Fitting a nanobody to an oxidoreductase-like domain

The surface this nanobody covers is built from two stretches of its target, an oxidoreductase-like domain-containing protein from Gammaproteobacteria. One is a largely nonpolar loop that runs into a short, alanine-rich helix. The other lies near the C-terminus, where a helix gives way to a loop with exposed backbone and a glutamate. The structures and every change in binding described here are computed predictions, and none has been confirmed by measurement.

Target sequence: MKPDTVTAMRGLITEVRNTMPFNLPAAALCAGPCRGCPKKLLEYLDQELEDWEQRLDNGEKPSLGDVSKFAKTCRRIHQALAANQLVEPL

Starting nanobody: DVQLVESGGGLVQPGGSLRLSCAASGFISSIGSMGWFRQAPGKEREFIGAILWSSGITWYAYSEKGRFTISRDNSKNTLYLQMNSLRPEDTAVYYCAASSLRSLNERNAKYWGQGTLVTVSS

A model of the two together, with the target as the first chain:
């Protein structure tokens, strides 16, 4: 059976939280390369993860397009962080 | 091409303190971050904290409650873990690890020490 969109979105949230360096303090993020503003990208992403998780907990069913768009956003942010040596390249 | 060697582990009584050391050698210019992990018997290895090697900025696991302090001595290429108010649940093998990246987790840590055993017991 194909995973439904709720399962797909929760899976994406989990993978992003396990991959992204949300625990780095702002000073560490700004102490080296800071192209594309990794601090602001991580703040944005953290808020989006929380918003989607809360919407899912409240029973909202995301569309397939919602999952696809969020996955694309996560990949773009990942690439920006990798360019700053904060995560492994995809 | 980086070697990490931990030392300072041993037996300590509850409430005691212990300082672990991790000496780095080899191609140390490739190090972006270094830090500490631990693995208690039967448990997953867990992150304790790390230091950004160039600046000395430290950060710790969200669960860390301030009993442990990470520091370094650049002249000796040595990382330290000061552990205070030790408890029996701190008993574990403690590992030093390093990454070329500015972040550190078990997946991106490229270099690992052999581990040093810390036992907290009366």
């Amino acid at each position: 059976m194909k995973p439904d969109t709720v399962t797909a979105m929760r899976g994406l949230i989990t993978e992003v939280r396990n991959t992204m360096p949300f625990n780095l303090p702002a000073a560490a993020l700004c102490a080296g390369p800071c192209r594309g503003c990794p601090k602001k990208l991580l703040e944005y992403l953290d808020q989006e993860l929380e918003d989607w998780e809360q919407r899912l907990d409240n029973g909202e069913k995301p569309s397939l397009g919602d999952v696809s768009k969020f996955a694309k956003t996560c990949r773009r942010i990942h690439q920006a962080l990798a360019a700053n040596q904060l995560v492994e390249p995809l | 091409d980086v070697q990490l060697v931990e030392s300072g582990g041993g037996l300590v009584q509850p409430g005691g303190s212990l300082r672990l050391s991790c000496a780095a050698s080899g191609f140390i210019s490739s190090i972006g971050s270094m830090g500490w992990f631990r693995q208690a018997p039967g448990k997953e290895r867990e992150f304790i904290g790390a230091i950004l090697w160039s600046s000395g900025i430290t950060w710790y696991a969200y669960s860390e409650k301030g009993r442990f302090t990470i520091s370094r001595d650049n002249s000796k290429n040595t990382l330290y873990l000061q552990m205070n108010s030790l408890r029996p649940e701190d008993t574990a093998v403690y590992y030093c690890a390093a990454s070329s990246l500015r972040s550190l987790n078990e997946r991106n840590a490229k270099y690992w020490g052999q581990g040093t055993l810390v036992t907290v017991s009366s």

Residues are numbered sequentially along each chain, without an antibody numbering scheme. At the start, the binder's Ile57 and Trp59 in CDR2 and its framework Tyr62 lie along the target between Phe22 and Ala28. From CDR3, Leu101 and Ser103 meet the target's C-terminal loop, while Arg102 bridges both stretches. Each round mutates the working design, meaning the best binder so far. The target never changes.

Round 1 makes the mutations R102I and R107A, and the prediction is far weaker binding than the starting design's. The binder's Arg102 had hydrogen-bonded to the backbone of target Ala28, Leu29, Pro33 and Asn84, which an isoleucine side chain cannot do. Arg107 only grazed the target, so position 102 is the likelier cause, though the variant has no reliable bound model to inspect.

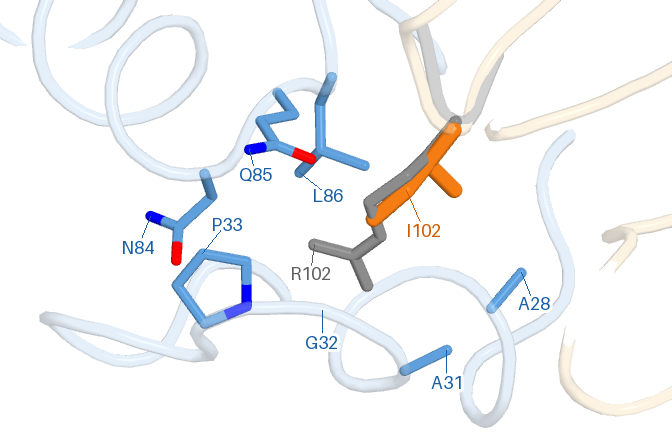
R102I near target Ala28, Pro33 and Asn84, with the old side chain in gray, the new one in orange and target residues in blue. Each close-up shows one of several predicted models, with close polar atoms joined by dashes; the text follows the consensus of the predictions, so the two can differ.

In round 2, predicted affinity after L101R and S103Y stands about level with the working design's. Arg101 forms a salt bridge with target Glu88, and Tyr103 reaches target Met20, Pro21 and Leu24 while hydrogen-bonding to Asn23. Meanwhile the binder's Arg102 lets go of target Gly32 and Pro33, which may offset those gains. The starting design stays.

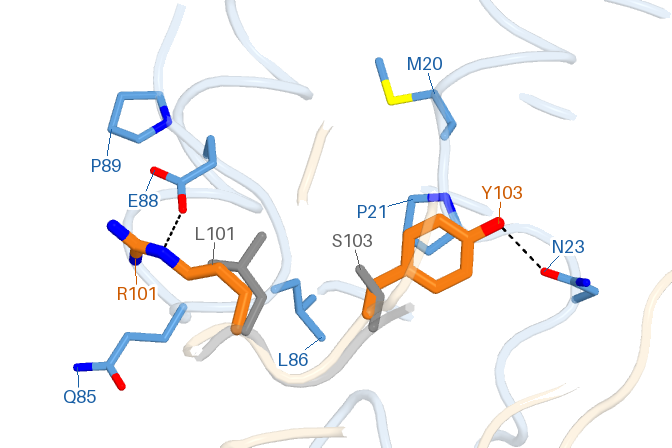
L101R and S103Y with target Met20, Pro21, Asn23 and Glu88.

As a result of L101V, S103Y and R107Y in round 3, predicted affinity increases. Val101 lies along the target from Gln85 to Glu88. Tyr103 covers nonpolar target residues that serine did not reach, Met20, Pro21 and Leu24, and Tyr107 rests against target Asn18. The binder's Ser100 and Asn105 gain hydrogen bonds to target Glu88 and the Asn18 backbone, respectively, while its Tyr62 loses the bond to target Phe22. Broader CDR3 coverage plausibly explains the gain, and all three mutations enter the working design.

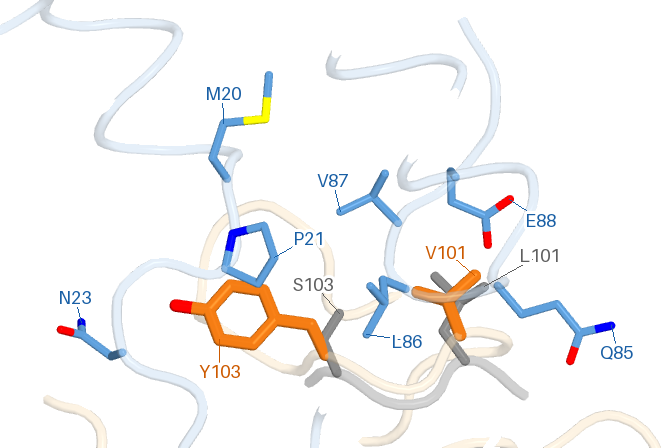
S103Y and L101V with target Met20, Pro21 and Gln85 through Glu88.

Round 4 assesses V101N, R102Q and Y107S, and modelled binding is far weaker than the working design's. No dependable complex emerges. Glutamine is shorter than arginine and uncharged, so it probably cannot span the target backbone between Ala28 and Asn84. The other mutations replace packing side chains with small polar ones and may share the blame.

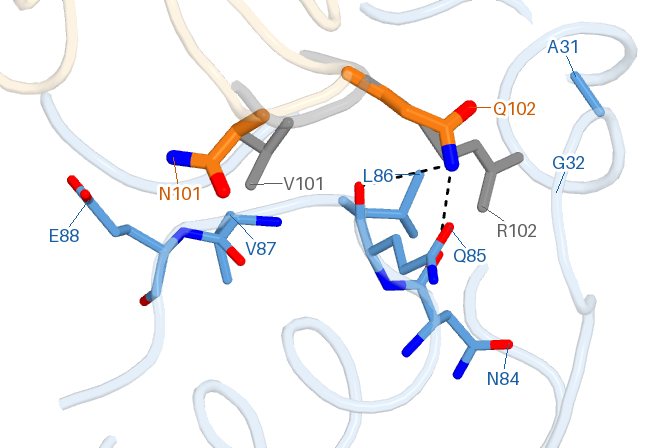
R102Q and V101N beside target Ala31, Gly32 and Asn84 through Glu88.

Carrying S55R and W59S in round 5, the binder forms a far weaker predicted interaction and cannot be placed with confidence. Trp59 had laid its broad ring on target Leu24 and Pro25, a patch that serine is too small to cover. Ser55 only brushed target Ala31, although a bulky arginine there could bring its own cost.

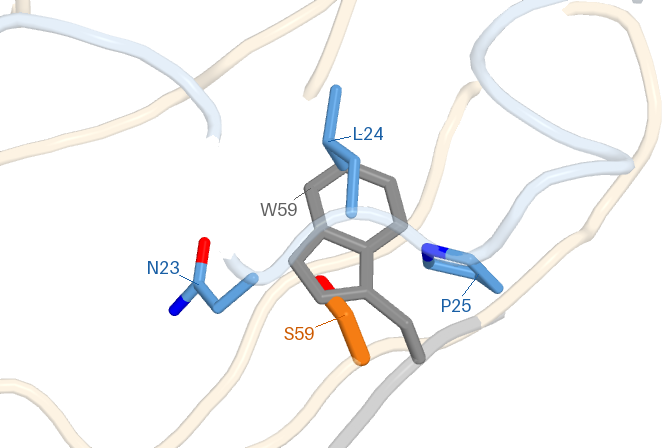
W59S next to target Asn23, Leu24 and Pro25.

Here's what L52K and Y107V do in round 6: they sharply lower predicted affinity. Leu52 had touched target Ala28, and Tyr107 target Asn18. A long, positively charged lysine may sit poorly by that alanine, and valine lacks the ring's reach, but without a trustworthy bound structure both ideas are tentative.

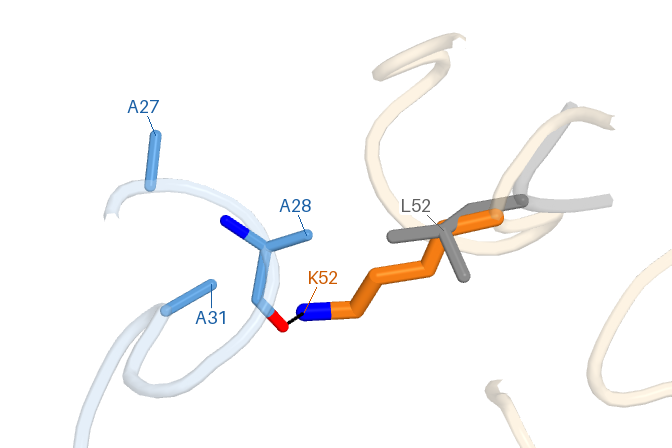
L52K near target Ala27, Ala28 and Ala31.

Round 7 brings L52F, S100T and Y103L, and the computed verdict is much weaker binding. The mutations add bulk beside target Ala28, add a methyl group to the side chain that bonds to target Glu88, and remove the ring over target Met20, Pro21 and Leu24. The binder's placement becomes uncertain, and any of these could be responsible.

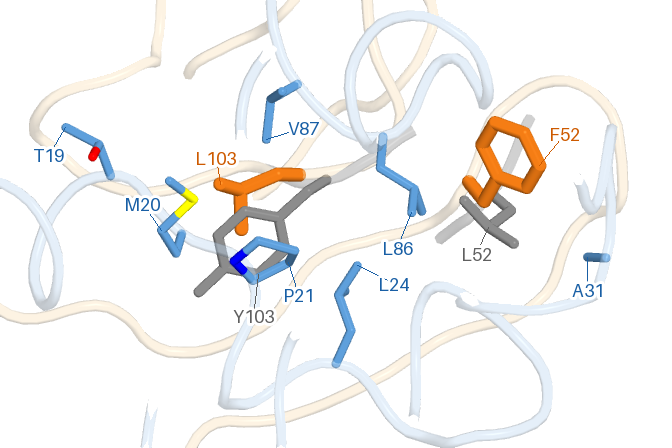
Y103L and L52F with target Met20, Pro21, Leu24 and Ala31.

In round 8, expected affinity after W59S, V101Q and Y107F falls far below the working design's, again with no credible binding geometry. Both variants with serine at binder position 59 fare badly, which points toward the lost tryptophan. Replacing compact Val101 with a flexible, polar glutamine may also loosen the fit along target Gln85 to Glu88.

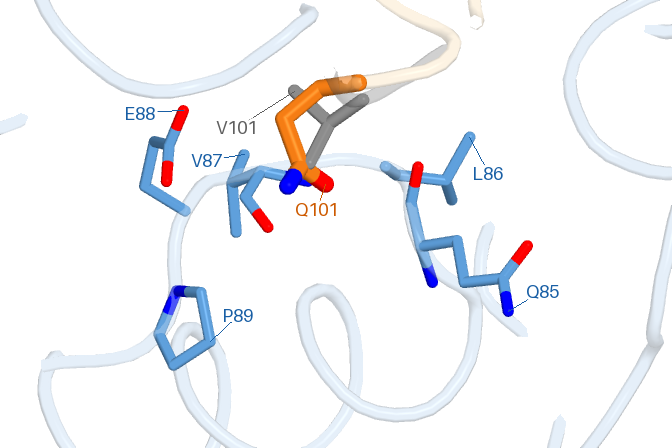
V101Q alongside target Gln85 through Pro89.

With W59Y and Y103A in round 9, predicted affinity drops steeply. Tyr59 still meets target Leu24 and Pro25, though with a smaller ring. Ala103 keeps the backbone bond to target Leu86 but no longer reaches Met20, and the binder's Ser100 and Asn105 lose their hydrogen bonds to the target. Shrinking both aromatics seems to unsettle more than their immediate surroundings. The round 3 design remains in place.

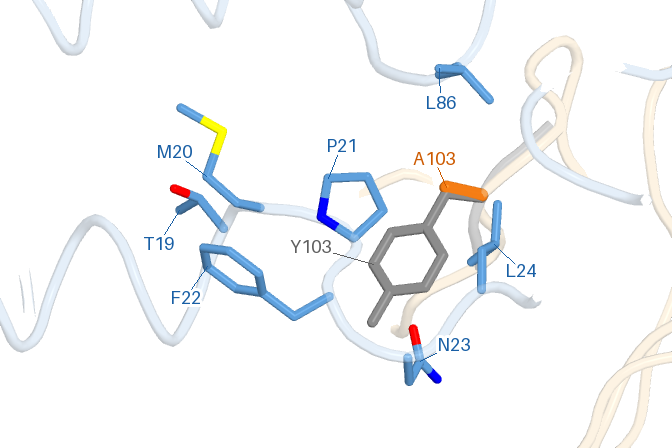
Y103A with target Thr19 through Leu24 and Leu86.

Round 10 examines L52D and Y107F, and predicted binding is stronger than the working design's. Asp52 makes less contact with target Ala28 than leucine did, Phe107 stays against target Asn18, and the binder's Arg102 loses its bond to target Leu29. These contacts do not explain the improvement, though they suggest that the hydroxyl at position 107 is dispensable. Both mutations are carried forward.

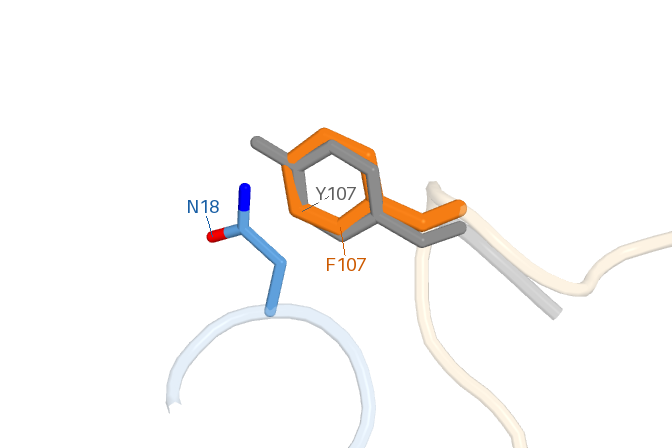
Y107F beside target Asn18.

Carrying Y103S and F107R in round 11, the binder roughly matches the working design in predicted affinity. Ser103 gives up target Met20 and Pro21 but adds a side-chain hydrogen bond to the Leu86 backbone. Arg107 trades contact with target Asn18 for a salt bridge to Glu15, and the binder's Asn105 loses its bond to Asn18. New polar contacts appear to make up for the losses, and the working design is unchanged.

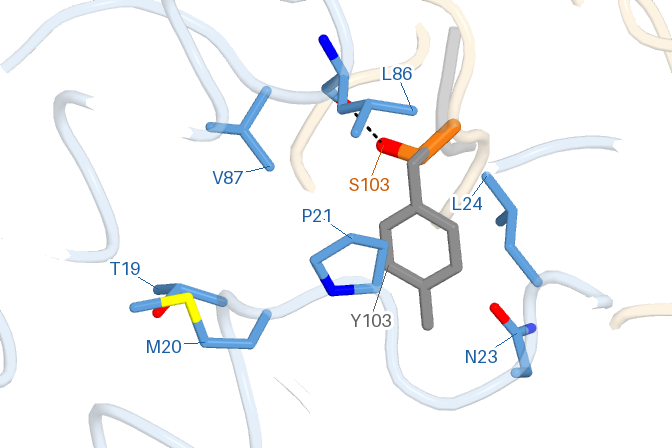
Y103S with target Met20, Pro21, Leu24 and Leu86.

What S100I and F107W do in round 12 is lower modelled affinity. Isoleucine has no hydroxyl, so the hydrogen bond from Ser100 to target Glu88 disappears, leaving a greasy side chain near a charge. Trp107 still leans on target Asn18, making position 100 the likelier source of the loss.

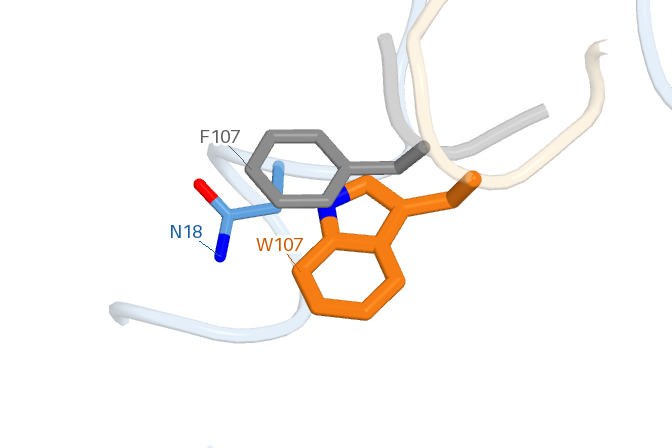
F107W beside target Asn18.

Round 13 pairs S55R with F107P, and the prediction is weaker binding. Arg55 makes fuller contact with target Ala31 than serine did, but Pro107 leaves target Asn18 and finds no lasting contact elsewhere. Proline also restricts the backbone, so the cost to CDR3 may outweigh anything the arginine adds.

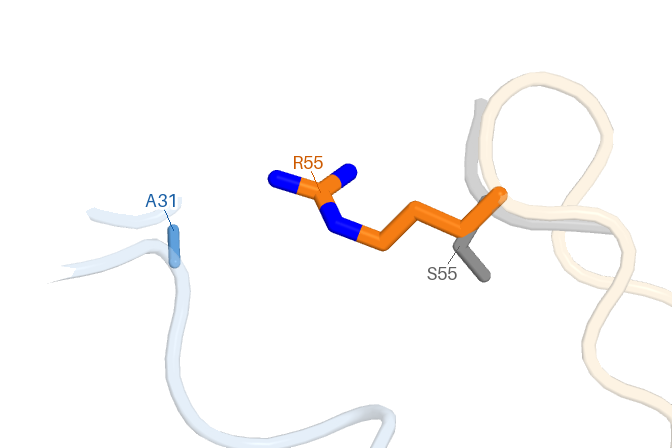
S55R next to target Ala31.

In round 14, computed affinity after S55V and I57F stands below the working design's. Val55 now sits against target Ala31, and Phe57 adds target Pro25 to the Ala27 and Ala28 contacts that isoleucine made. The extra contact offers no obvious reason for the decline, though larger side chains may fit less comfortably against this small helix.

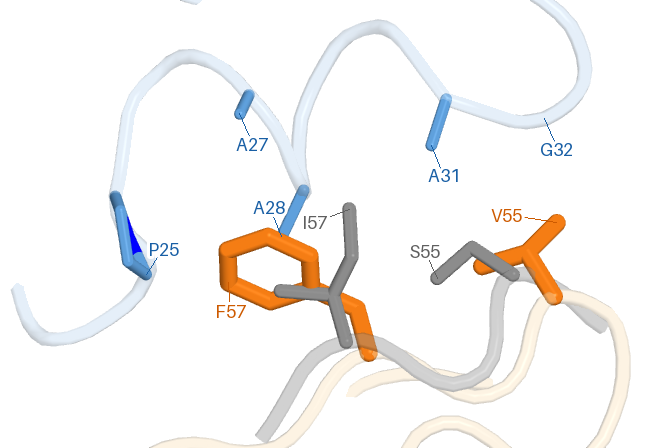
I57F and S55V with target Pro25, Ala27, Ala28 and Ala31.

As a result of I57H and F107L in round 15, predicted affinity decreases greatly. His57 still touches target Ala27 and Ala28, but its polar ring is probably a poorer partner for their methyl groups than isoleucine. Leu107 slips off target Asn18 and only skims Thr19, so both mutations may contribute.

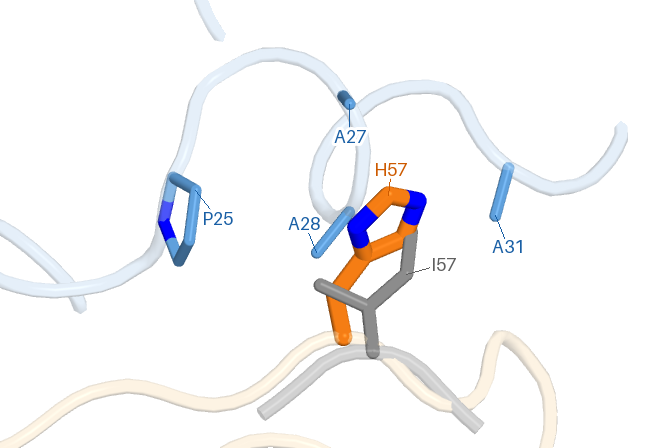
I57H with target Pro25, Ala27, Ala28 and Ala31.

Round 16 assesses S33A and F107Y, and modelled binding is stronger than that of the working design from round 10. Position 33, in the binder's CDR1, has no persistent target contact as either serine or alanine. Tyr107 meets target Asn18 as phenylalanine did, while Tyr103 loses its contact with target Met20 and its backbone bond to Leu86. The contacts leave the gain unexplained, although Ala33 might influence how the loops sit. Both mutations join the working design.

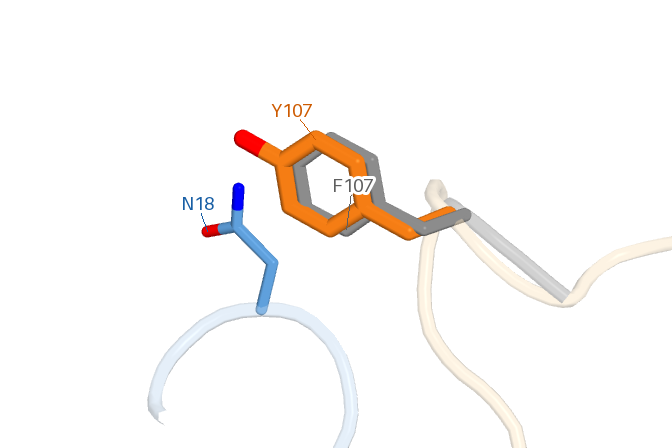
F107Y beside target Asn18.

Carrying Y103M and Y107I in round 17, the binder is expected to hold the target far more weakly. Met103 touches target Met20 and Pro21 but leaves Leu24. Ile107 makes only glancing contact with target Asn18 and Thr19, and the binder's Asn105 loses its bond to the Asn18 backbone. Being hydrophobic does not seem enough to replace this pair of rings.

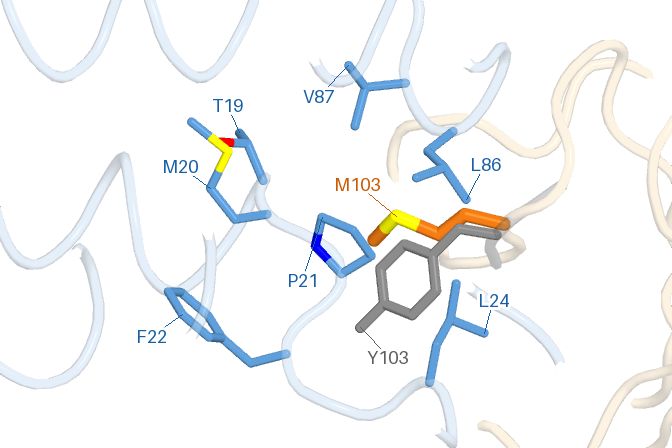
Y103M with target Met20, Pro21, Leu24 and Leu86.

Here's what R102L and Y107D do in round 18: they cut predicted affinity severely, leaving no convincing bound arrangement. Leucine cannot reproduce the arginine's hydrogen bonds to the backbone of target Ala28 and Asn84. Asp107 also removes the ring from target Asn18 and may bring a negative charge close to target Glu15.

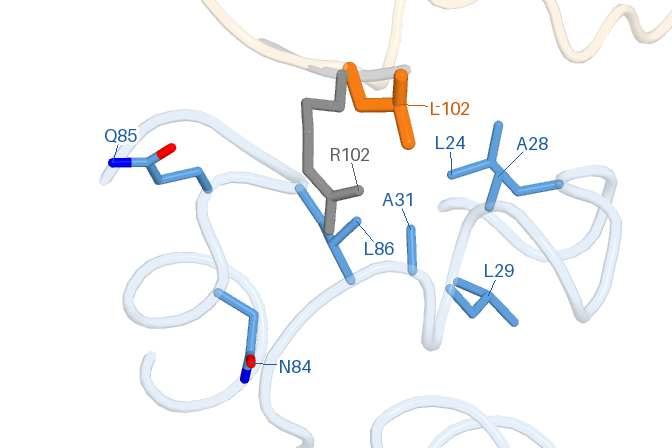
R102L among target Ala28, Leu29, Asn84, Gln85 and Leu86.

Round 19 makes W59M and S100N, and the computed call is far weaker binding. Met59 touches the same target residues as tryptophan, Asn23, Leu24 and Pro25, but a flexible chain probably covers them less well than a rigid, flat ring. Asn100, though polar, fails to keep the hydrogen bond to target Glu88. Neither mutation is kept.

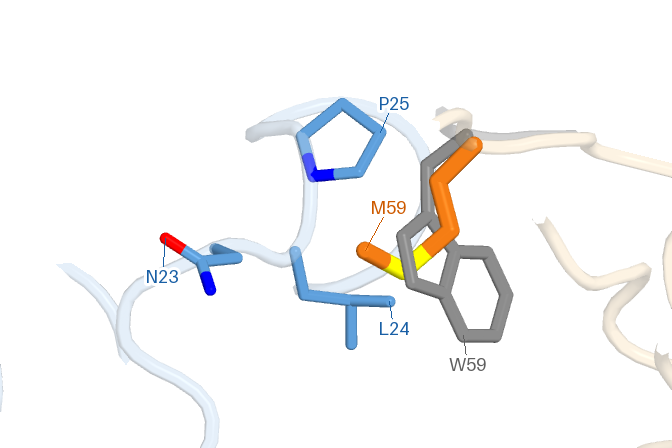
W59M next to target Asn23, Leu24 and Pro25.

The best design overall is the one from round 16, which differs from the start by S33A, L52D, L101V, S103Y and R107Y. It is predicted to bind far better than the starting nanobody, with moderate confidence in the modelled interface.

Final nanobody: DVQLVESGGGLVQPGGSLRLSCAASGFISSIGAMGWFRQAPGKEREFIGAIDWSSGITWYAYSEKGRFTISRDNSKNTLYLQMNSLRPEDTAVYYCAASSVRYLNEYNAKYWGQGTLVTVSS

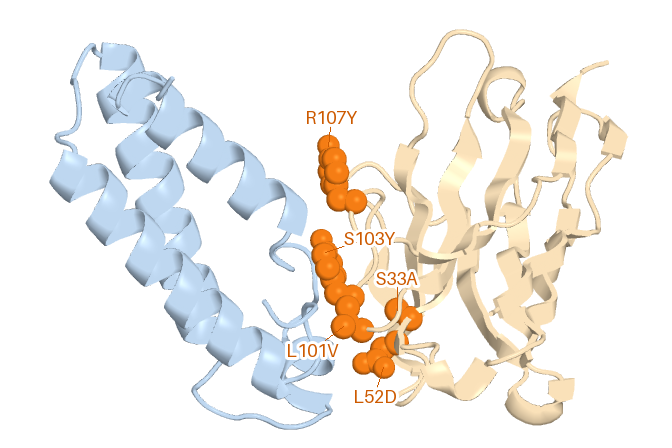
The whole final complex, with the target in pale blue, the binder in pale orange and side chains that differ from the start as orange spheres.

For this target, the predictions favor a binder that ties the two stretches together. Arg102 does so by bonding to the backbone of target Ala28 and Asn84, and every variant that replaces it fares far worse. Beside it, the predictions favor a compact valine at 101 along target Gln85 to Glu88, and a serine at 100 to hydrogen-bond with Glu88. In CDR2 they favor a large, flat tryptophan at 59 over target Leu24 and Pro25, and an aliphatic isoleucine at 57 against target Ala27 and Ala28.

At binder positions 103 and 107, the favored arrangement is aromatic: tyrosine over target Pro21 and Leu24, and tyrosine or phenylalanine against target Asn18. Ser103 with Arg107 is a polar alternative that does about as well. Asp52 and Ala33 are favored as a pair, for reasons the contacts do not reveal.

The predictions argue against losing Arg102, shrinking Trp59, giving up the Ser100 hydrogen bond, adding bulk at 55 and 57, or using side chains at 103 and 107 that offer neither an aromatic ring nor a replacement polar contact. Because every round changes several residues at once, each preference is an inference from combinations of mutations.